Engineer: The target is a response regulator receiver protein from Methanomicrobiaceae.

Target sequence: MSGDVERSADDPVKILIVEDDAIIAMDMEQVLNGKGYKVVGRVDRGEKALDAVEEKKPDIVLMDINIKGSLNGIDVAKMLLNDIHIKVIYVTAYSDVNMKEKAFETEPVGYLIKPVRETELIDMIRQATGGDS

Starting minibinder: QFSSYYYSDPKAYVEYFREVLKENSESYTEKQLETAIDQLRVRVEEKSNIELIYAAAKVLYEHFGDRSANIRKLAEDFIEEVEAALQ

The two are predicted to dock like this:
Amino acid sequence: MSGDVERSADDPVKILIVEDDAIIAMDMEQVLNGKGYKVVGRVDRGEKALDAVEEKKPDIVLMDINIKGSLNGIDVAKMLLNDIHIKVIYVTAYSDVNMKEKAFETEPVGYLIKPVRETELIDMIRQATGGDS
Amino acid sequence: QFSSYYYSDPKAYVEYFREVLKENSESYTEKQLETAIDQLRVRVEEKSNIELIYAAAKVLYEHFGDRSANIRKLAEDFIEEVEAALQ
Repeated sequence: MSGDVERSADDPVKILIVEDDAIIAMDMEQVLNGKGYKVVGRVDRGEKALDAVEEKKPDIVLMDINIKGSLNGIDVAKMLLNDIHIKVIYVTAYSDVNMKEKAFETEPVGYLIKPVRETELIDMIRQATGGDS
Repeated sequence: QFSSYYYSDPKAYVEYFREVLKENSESYTEKQLETAIDQLRVRVEEKSNIELIYAAAKVLYEHFGDRSANIRKLAEDFIEEVEAALQ
């Protein structure tokens, strides 16, 4: 029975939102909860993101790059690289190629430019969780 | 109650939204409000939960409308935009 136990309604995909705009964070939370995902936290700075990952054990981190504190979202993602169970999806206003290239050094699932459409967000999360397969 | 907040009860969503603003809005700049409104506008364009977004737009006006003339106009314009989409 190896690999047969996957996510179910009793064990939803857990999502941490790292976003310093509380209205945007709440909007994403509303969309995700309406689709059966579990938002386990919203944090506005890098240091709190690391604490929340440790405490809440999310499956996916929705990561803004420009956040409060001494660590930006790319810094946080770099510190998460050794945890193969955590997937990062960037959700950010930065659209320039250089920033995107730096972000991709952290091996994210994807990179979404704000404002984010519901379908873009849900499709990216499905890719991260293997919903395509 | 978690599911009641987010998709099954517009009144619960509005009260939660007010609480989020109460806790987080003192440091908002005009630019942050514009960016937040841009995100909510996407829901209007998607025709997703427009009645909920209308309620949110009114809460934004209620909460931010006295901060400055620029912010008041931003919130008023967003309400008008959502009202047009509701027709």

Analyst: All structures and outcomes here are computed predictions, untested by experiment.

Engineer: Tell me whether Y13L with E45D leaves predicted binding better or worse than the starting design.

Analyst: Worse. Binder Y13 rests against target M26 and Q30, which leucine only grazes. Binder E45 forms a salt bridge with target R117 that the shorter aspartate loses. Either loss of reach could be responsible, and the starting design remains the running best.

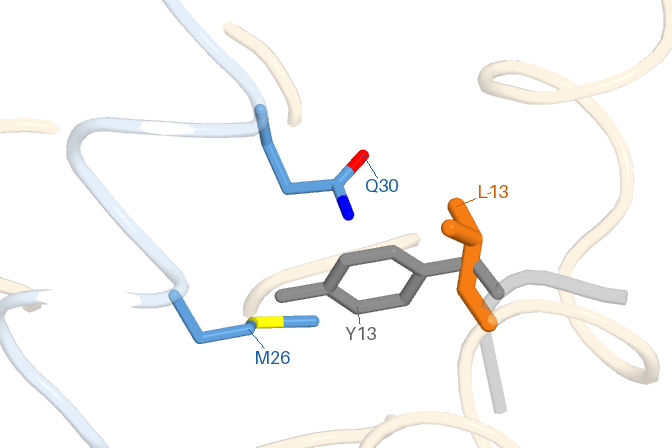
Y13L beside target M26 and Q30, with the old side chain gray, the new one orange and target residues blue. Throughout, dashed lines are the polar contacts of just the one model drawn; the text goes by what most predictions agree on, which may be fewer bonds.

Engineer: Does Y5R with E46Q give the target a stronger partner?

Analyst: No, a predicted equivalent, so neither change is kept. Binder Q46 preserves the contacts with target R117 and E118, including a hydrogen bond to the E118 backbone, without putting a like charge beside E118. Binder R5 adds backbone hydrogen bonds with target E29 and N33, while binder Q39 loses its bond to target D27.

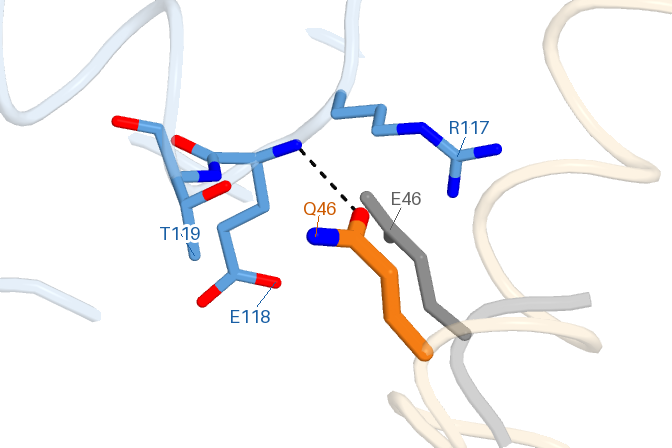
E46Q with target R117, E118 and T119.

Engineer: Does S27N with E46D weaken or strengthen the grip?

Analyst: It greatly weakens the predicted grip. The binder shifts, its residue 27 moving from near target K68 to target Q30, and its D46 finds no lasting contact. Aspartate may be too short to reach the target's E118 backbone, though S27N could contribute.

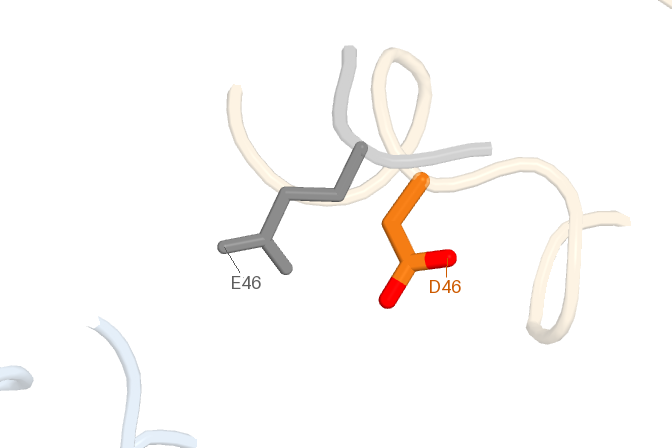
E46D, with the old binder laid onto the new pose.

Engineer: Is binding lost with L21W and E46Q?

Analyst: Yes, predicted binding declines sharply, and the binder cannot be placed reliably. E46Q is tolerated in an earlier step, so suspicion falls on L21W. Binder L21 sits against target I23, where tryptophan may be too bulky.

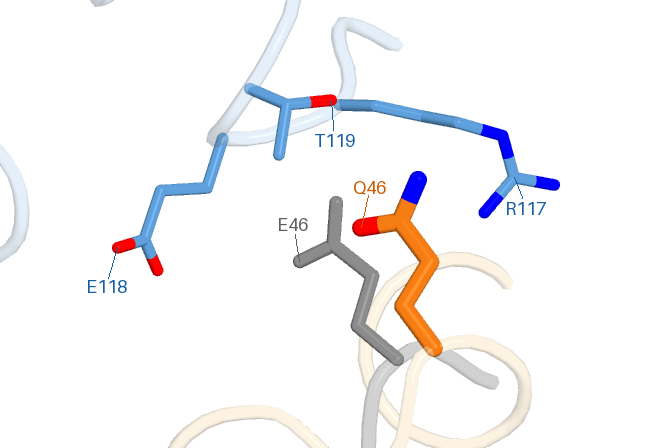
E46Q laid onto the earlier pose, beside target R117, E118 and T119.

Engineer: Where does L21P with R43K land relative to the running best?

Analyst: Far below it, with no dependable predicted pose. Proline may disrupt the binder's first helix. Binder R43 forms a salt bridge with target D27, touches target V31 and hydrogen-bonds to the target's V116 backbone. Lysine keeps the charge but may not span those partners as arginine's broad tip does.

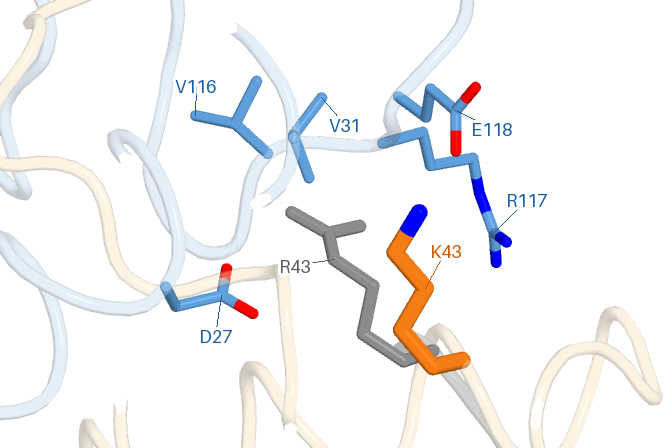
R43K laid onto the earlier pose, near target D27, V31 and V116.

Engineer: Would I regret ordering A36Y with D38K?

Analyst: Probably; predicted binding gets much worse. Binder A36 touches target I23, and tyrosine extends to target I24 and D27. But binder Q39 loses target D27, and binder L40 loses target I23, suggesting that the ring crowds its neighbors. Binder residue 38 only skims target P115 in either form.

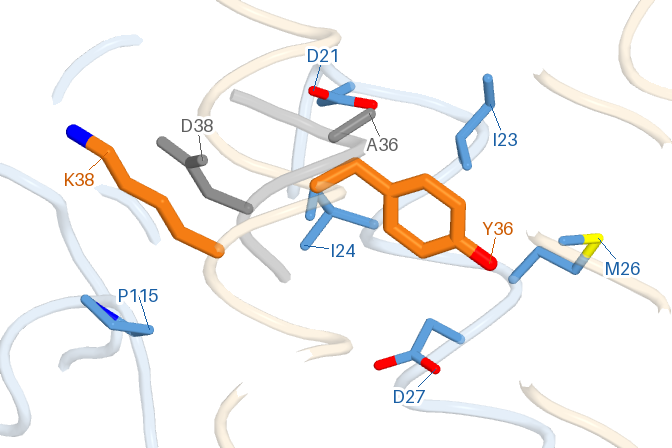
A36Y and D38K with target I23, I24, D27 and P115.

Engineer: Do V20N, D38Y, E46F and L52M together leave binding better or worse?

Analyst: Much worse, as modelled. Binder F46 touches target E118 and T119, but its ring cannot make glutamate's hydrogen bond to the target backbone. The polar binder N20 keeps target M26 and loses A22, while the other two changes leave their contacts as they were. No single change can be blamed.

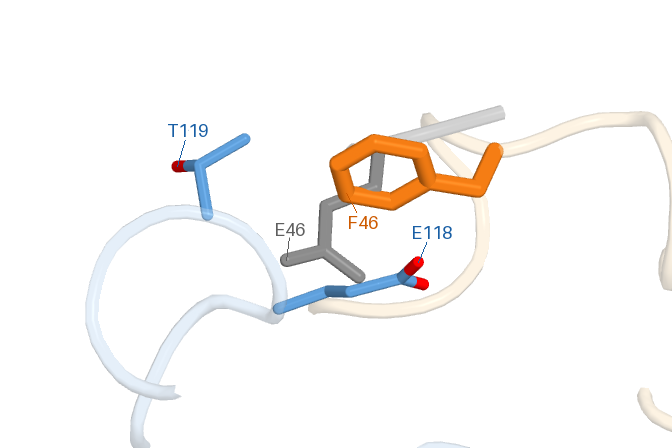
E46F near target E118 and T119, with the old binder laid onto the new pose.

Engineer: Do V20P, L21F, Q39M and E46A make a stronger partner?

Analyst: No, a far weaker one is predicted. Binder M39 loses glutamine's hydrogen bonds to target D27 and the V116 backbone, and binder A46 makes no stable contact. Binder positions 20 and 21 keep their partners, though proline may strain the helix.

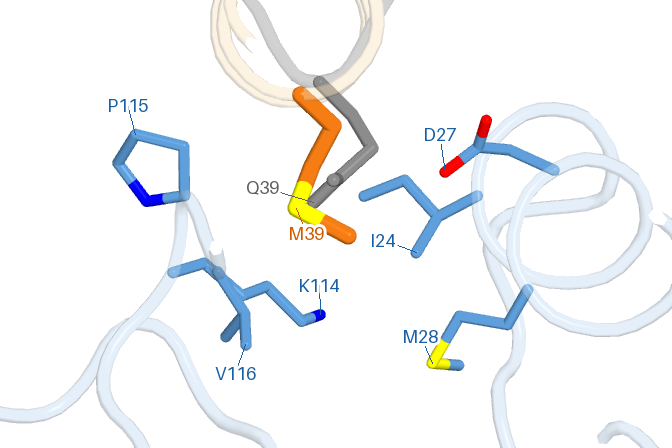
Q39M among target I24, D27, K114, P115 and V116.

Engineer: Does Y28L with L33V weaken or strengthen the grip?

Analyst: It strengthens the predicted grip, and both changes enter the running best. Binder L28 still lies against target D21 and I23, giving up tyrosine's hydrogen bonds to D21 and the backbone of target A22 and I23. Binder V33 loses leucine's faint touch on I23. Binder Q32 gains a hydrogen bond to target D20, which may compensate, but binder Q39 loses contacts, so the improvement is only partly explained.

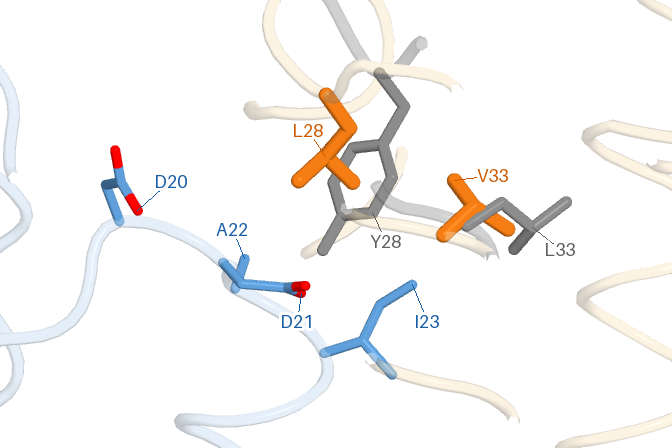
Y28L and L33V with target D20, D21, A22 and I23.

Engineer: Is binding lost with Y7F and V20I?

Analyst: No, predicted binding is preserved, and the running best stands. Binder residue 20 trades target M26 for A22. Binder residue 7 goes from leaning on target Q30 to a backbone hydrogen bond with it. These conservative changes seem mainly to redistribute contacts.

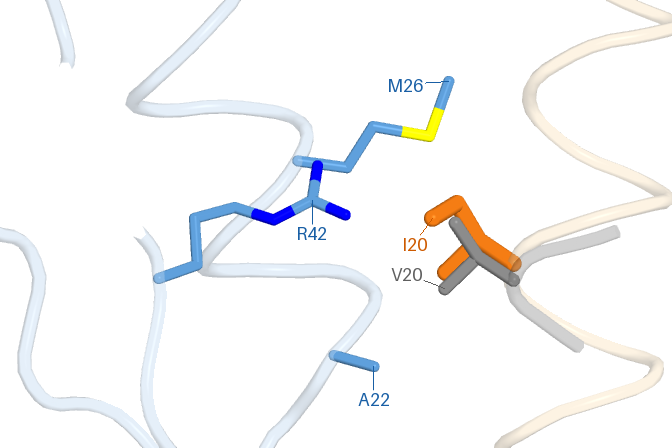
V20I with target A22, M26 and R42.

Engineer: Where does F17Y with Q39N land?

Analyst: Below the running best in the predictions. Binder F17 covers target I23 and M26, whereas tyrosine keeps only M26, perhaps because its hydroxyl suits this nonpolar patch poorly. The shorter binder N39 picks up target I24 and D27 but gives up P115 and the bond to the V116 backbone. Either could matter.

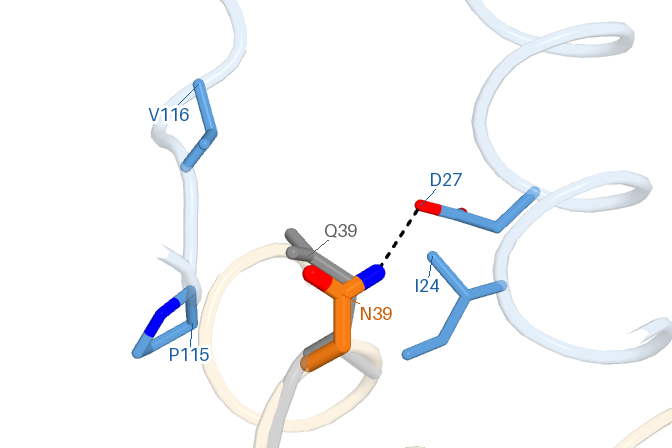
Q39N with target I24, D27, P115 and V116.

Engineer: Would I regret ordering E46P with L60F?

Analyst: Probably; expected binding falls steeply and the pose moves. Binder P46 loses glutamate's hold on target R117 and E118 and may distort the second helix. Binder F60 also loses leucine's light contact with target I23.

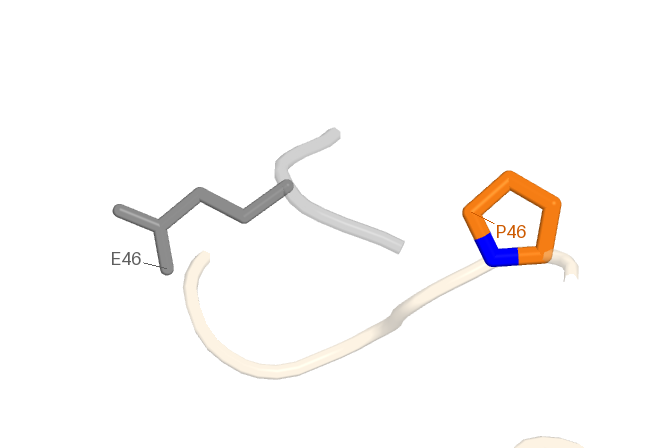
E46P, with the old binder laid onto the new pose.

Engineer: Is binding better or worse with L21V and R43D?

Analyst: Far worse in the predictions, with no trustworthy pose. Valine shortens the binder side chain facing target I23. Aspartate puts a negative charge where binder R43 pairs with the negative target D27, so repulsion is a plausible cause.

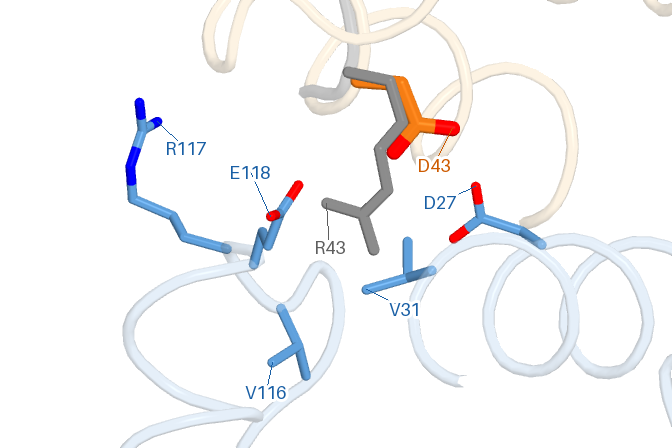
R43D laid onto the earlier pose, near target D27, V31 and V116.

Engineer: Do Q32R, A36L, R43M and F64N give the target a stronger partner?

Analyst: No, a much weaker one as computed, and its placement is too uncertain to read new contacts. Methionine cannot replace binder R43's salt bridge to target D27. The other changes alter the binder's link to target D20 and two positions near target I23, so several causes are possible.

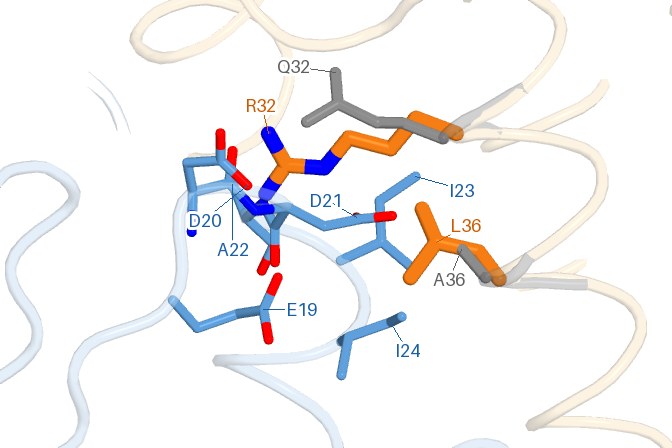
Q32R and A36L laid onto the earlier pose, near target D20, D21 and I23.

Engineer: Do Y16K, T35Q, D38A and A75L weaken or strengthen the grip?

Analyst: They strengthen the modelled grip, and all four carry forward. Binder K16 stays against target M26 but loses tyrosine's hydrogen bonds to target E29 and R42. Binder Q35 eases away from target I24, while binder positions 38 and 75 have little or no contact. Binder Y6 gains packing against target Q30, N33 and G34, which may help, but the contacts offer no clear explanation.

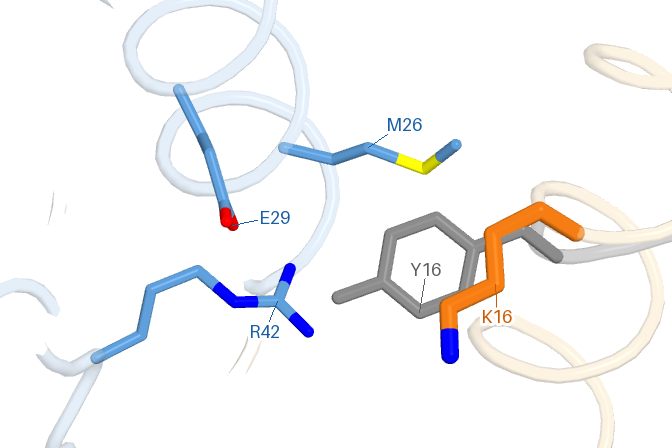
Y16K with target M26, E29 and R42.

Engineer: Is binding lost with Y13R and L21V?

Analyst: Yes, predicted binding declines. Binder V21 still reaches target I23, but binder R13 loses target M26 and only brushes Q30. This echoes the Y13L step and suggests that the flat aromatic ring suits that surface.

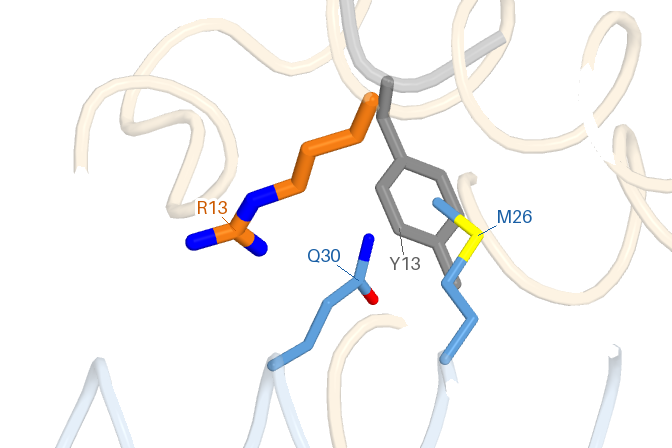
Y13R beside target M26 and Q30.

Engineer: Where does the variant with F2E, V20I, V42I and L52M land?

Analyst: On par in predicted binding, so it is not adopted. Binder I42 meets target P115 and R117 just as valine does, and binder I20 keeps target A22 while losing M26. Binder positions 2 and 52 are peripheral before and after.

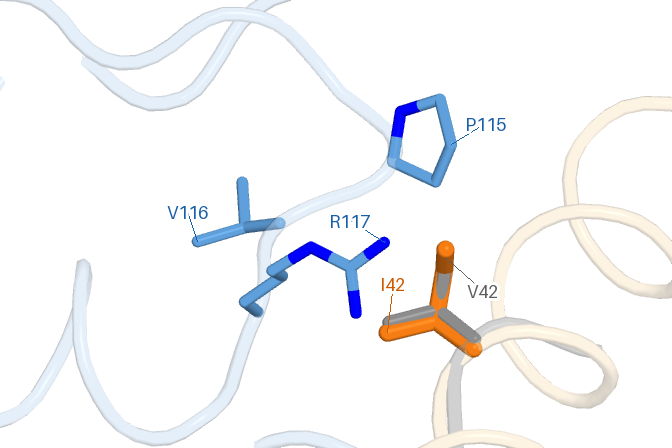
V42I with target P115, V116 and R117.

Engineer: Would I regret ordering K16Y with E45R?

Analyst: Probably; predicted binding is far worse, and no convincing pose emerges. Both lysine and tyrosine at binder position 16 contact target M26 in earlier designs, so E45R is the likelier cause. It replaces a salt bridge to target R117 with a second positive charge.

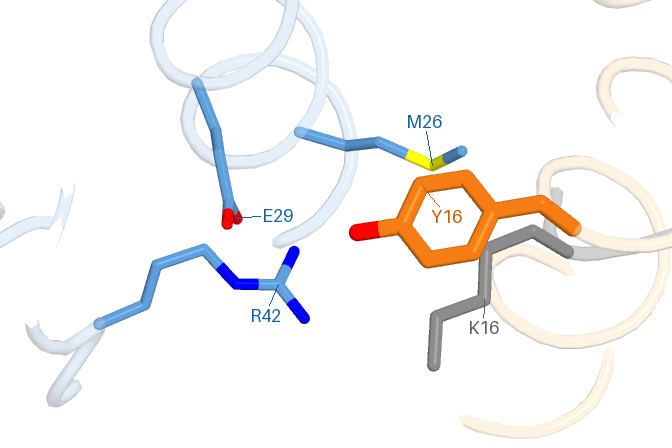
K16Y laid onto the earlier pose, near target M26, E29 and R42.

Engineer: Does L21V with A36G leave binding better or worse?

Analyst: Better, by prediction, and both changes are kept. Both smaller residues give up close packing against target I23. Meanwhile, binder Q32 gains a hydrogen bond to the target's D20 backbone, and binder Q39 settles against target I24 and D27. Less bulk may let the second helix seat more closely, though neither change is tested alone.

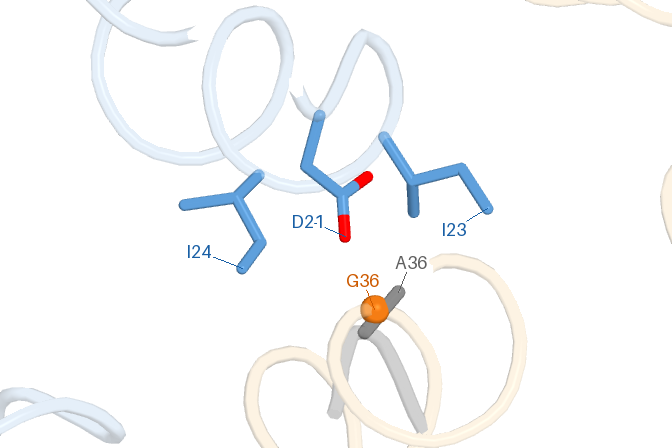
A36G with target D21, I23 and I24.

Engineer: Which design is best overall?

Analyst: That one, carrying Y16K, L21V, Y28L, L33V, T35Q, A36G, D38A and A75L. It is predicted to bind far better than the start, with a confidently modelled interface.

Final sequence: QFSSYYYSDPKAYVEKFREVVKENSESLTEKQVEQGIAQLRVRVEEKSNIELIYAAAKVLYEHFGDRSANIRKLLEDFIEEVEAALQ

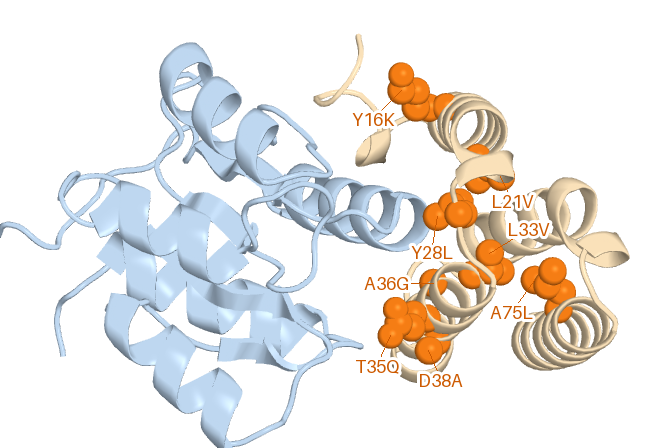
The final complex, with the target pale blue, the binder pale orange and side chains that differ from the start as orange spheres.

Engineer: What does this target want from a binder?

Analyst: The predictions favor nonpolar cover for target I23 and M26, supplied by the binder's aromatic Y13 and F17 and aliphatic V20, L28, L40 and L60. Nearby, they favor modest size at binder position 21 and a very small residue at 36.

They also favor polar side chains long enough to reach the target's backbone. Binder Q32 bonds to target D20, binder Q39 and R43 to target V116, and binder E46, for which glutamine appears acceptable, to target E118. Binder R43 also pairs with target D27, while valine or isoleucine at binder position 42 fits against target P115 and R117.

Because changes come in groups, individual cautions are inferences. On the binder, the predictions argue against replacing R43 or Y13, shortening residue 46 or making it nonpolar, putting a positive charge at 45, adding bulk at 21 or 36, and placing proline in the contacting helices.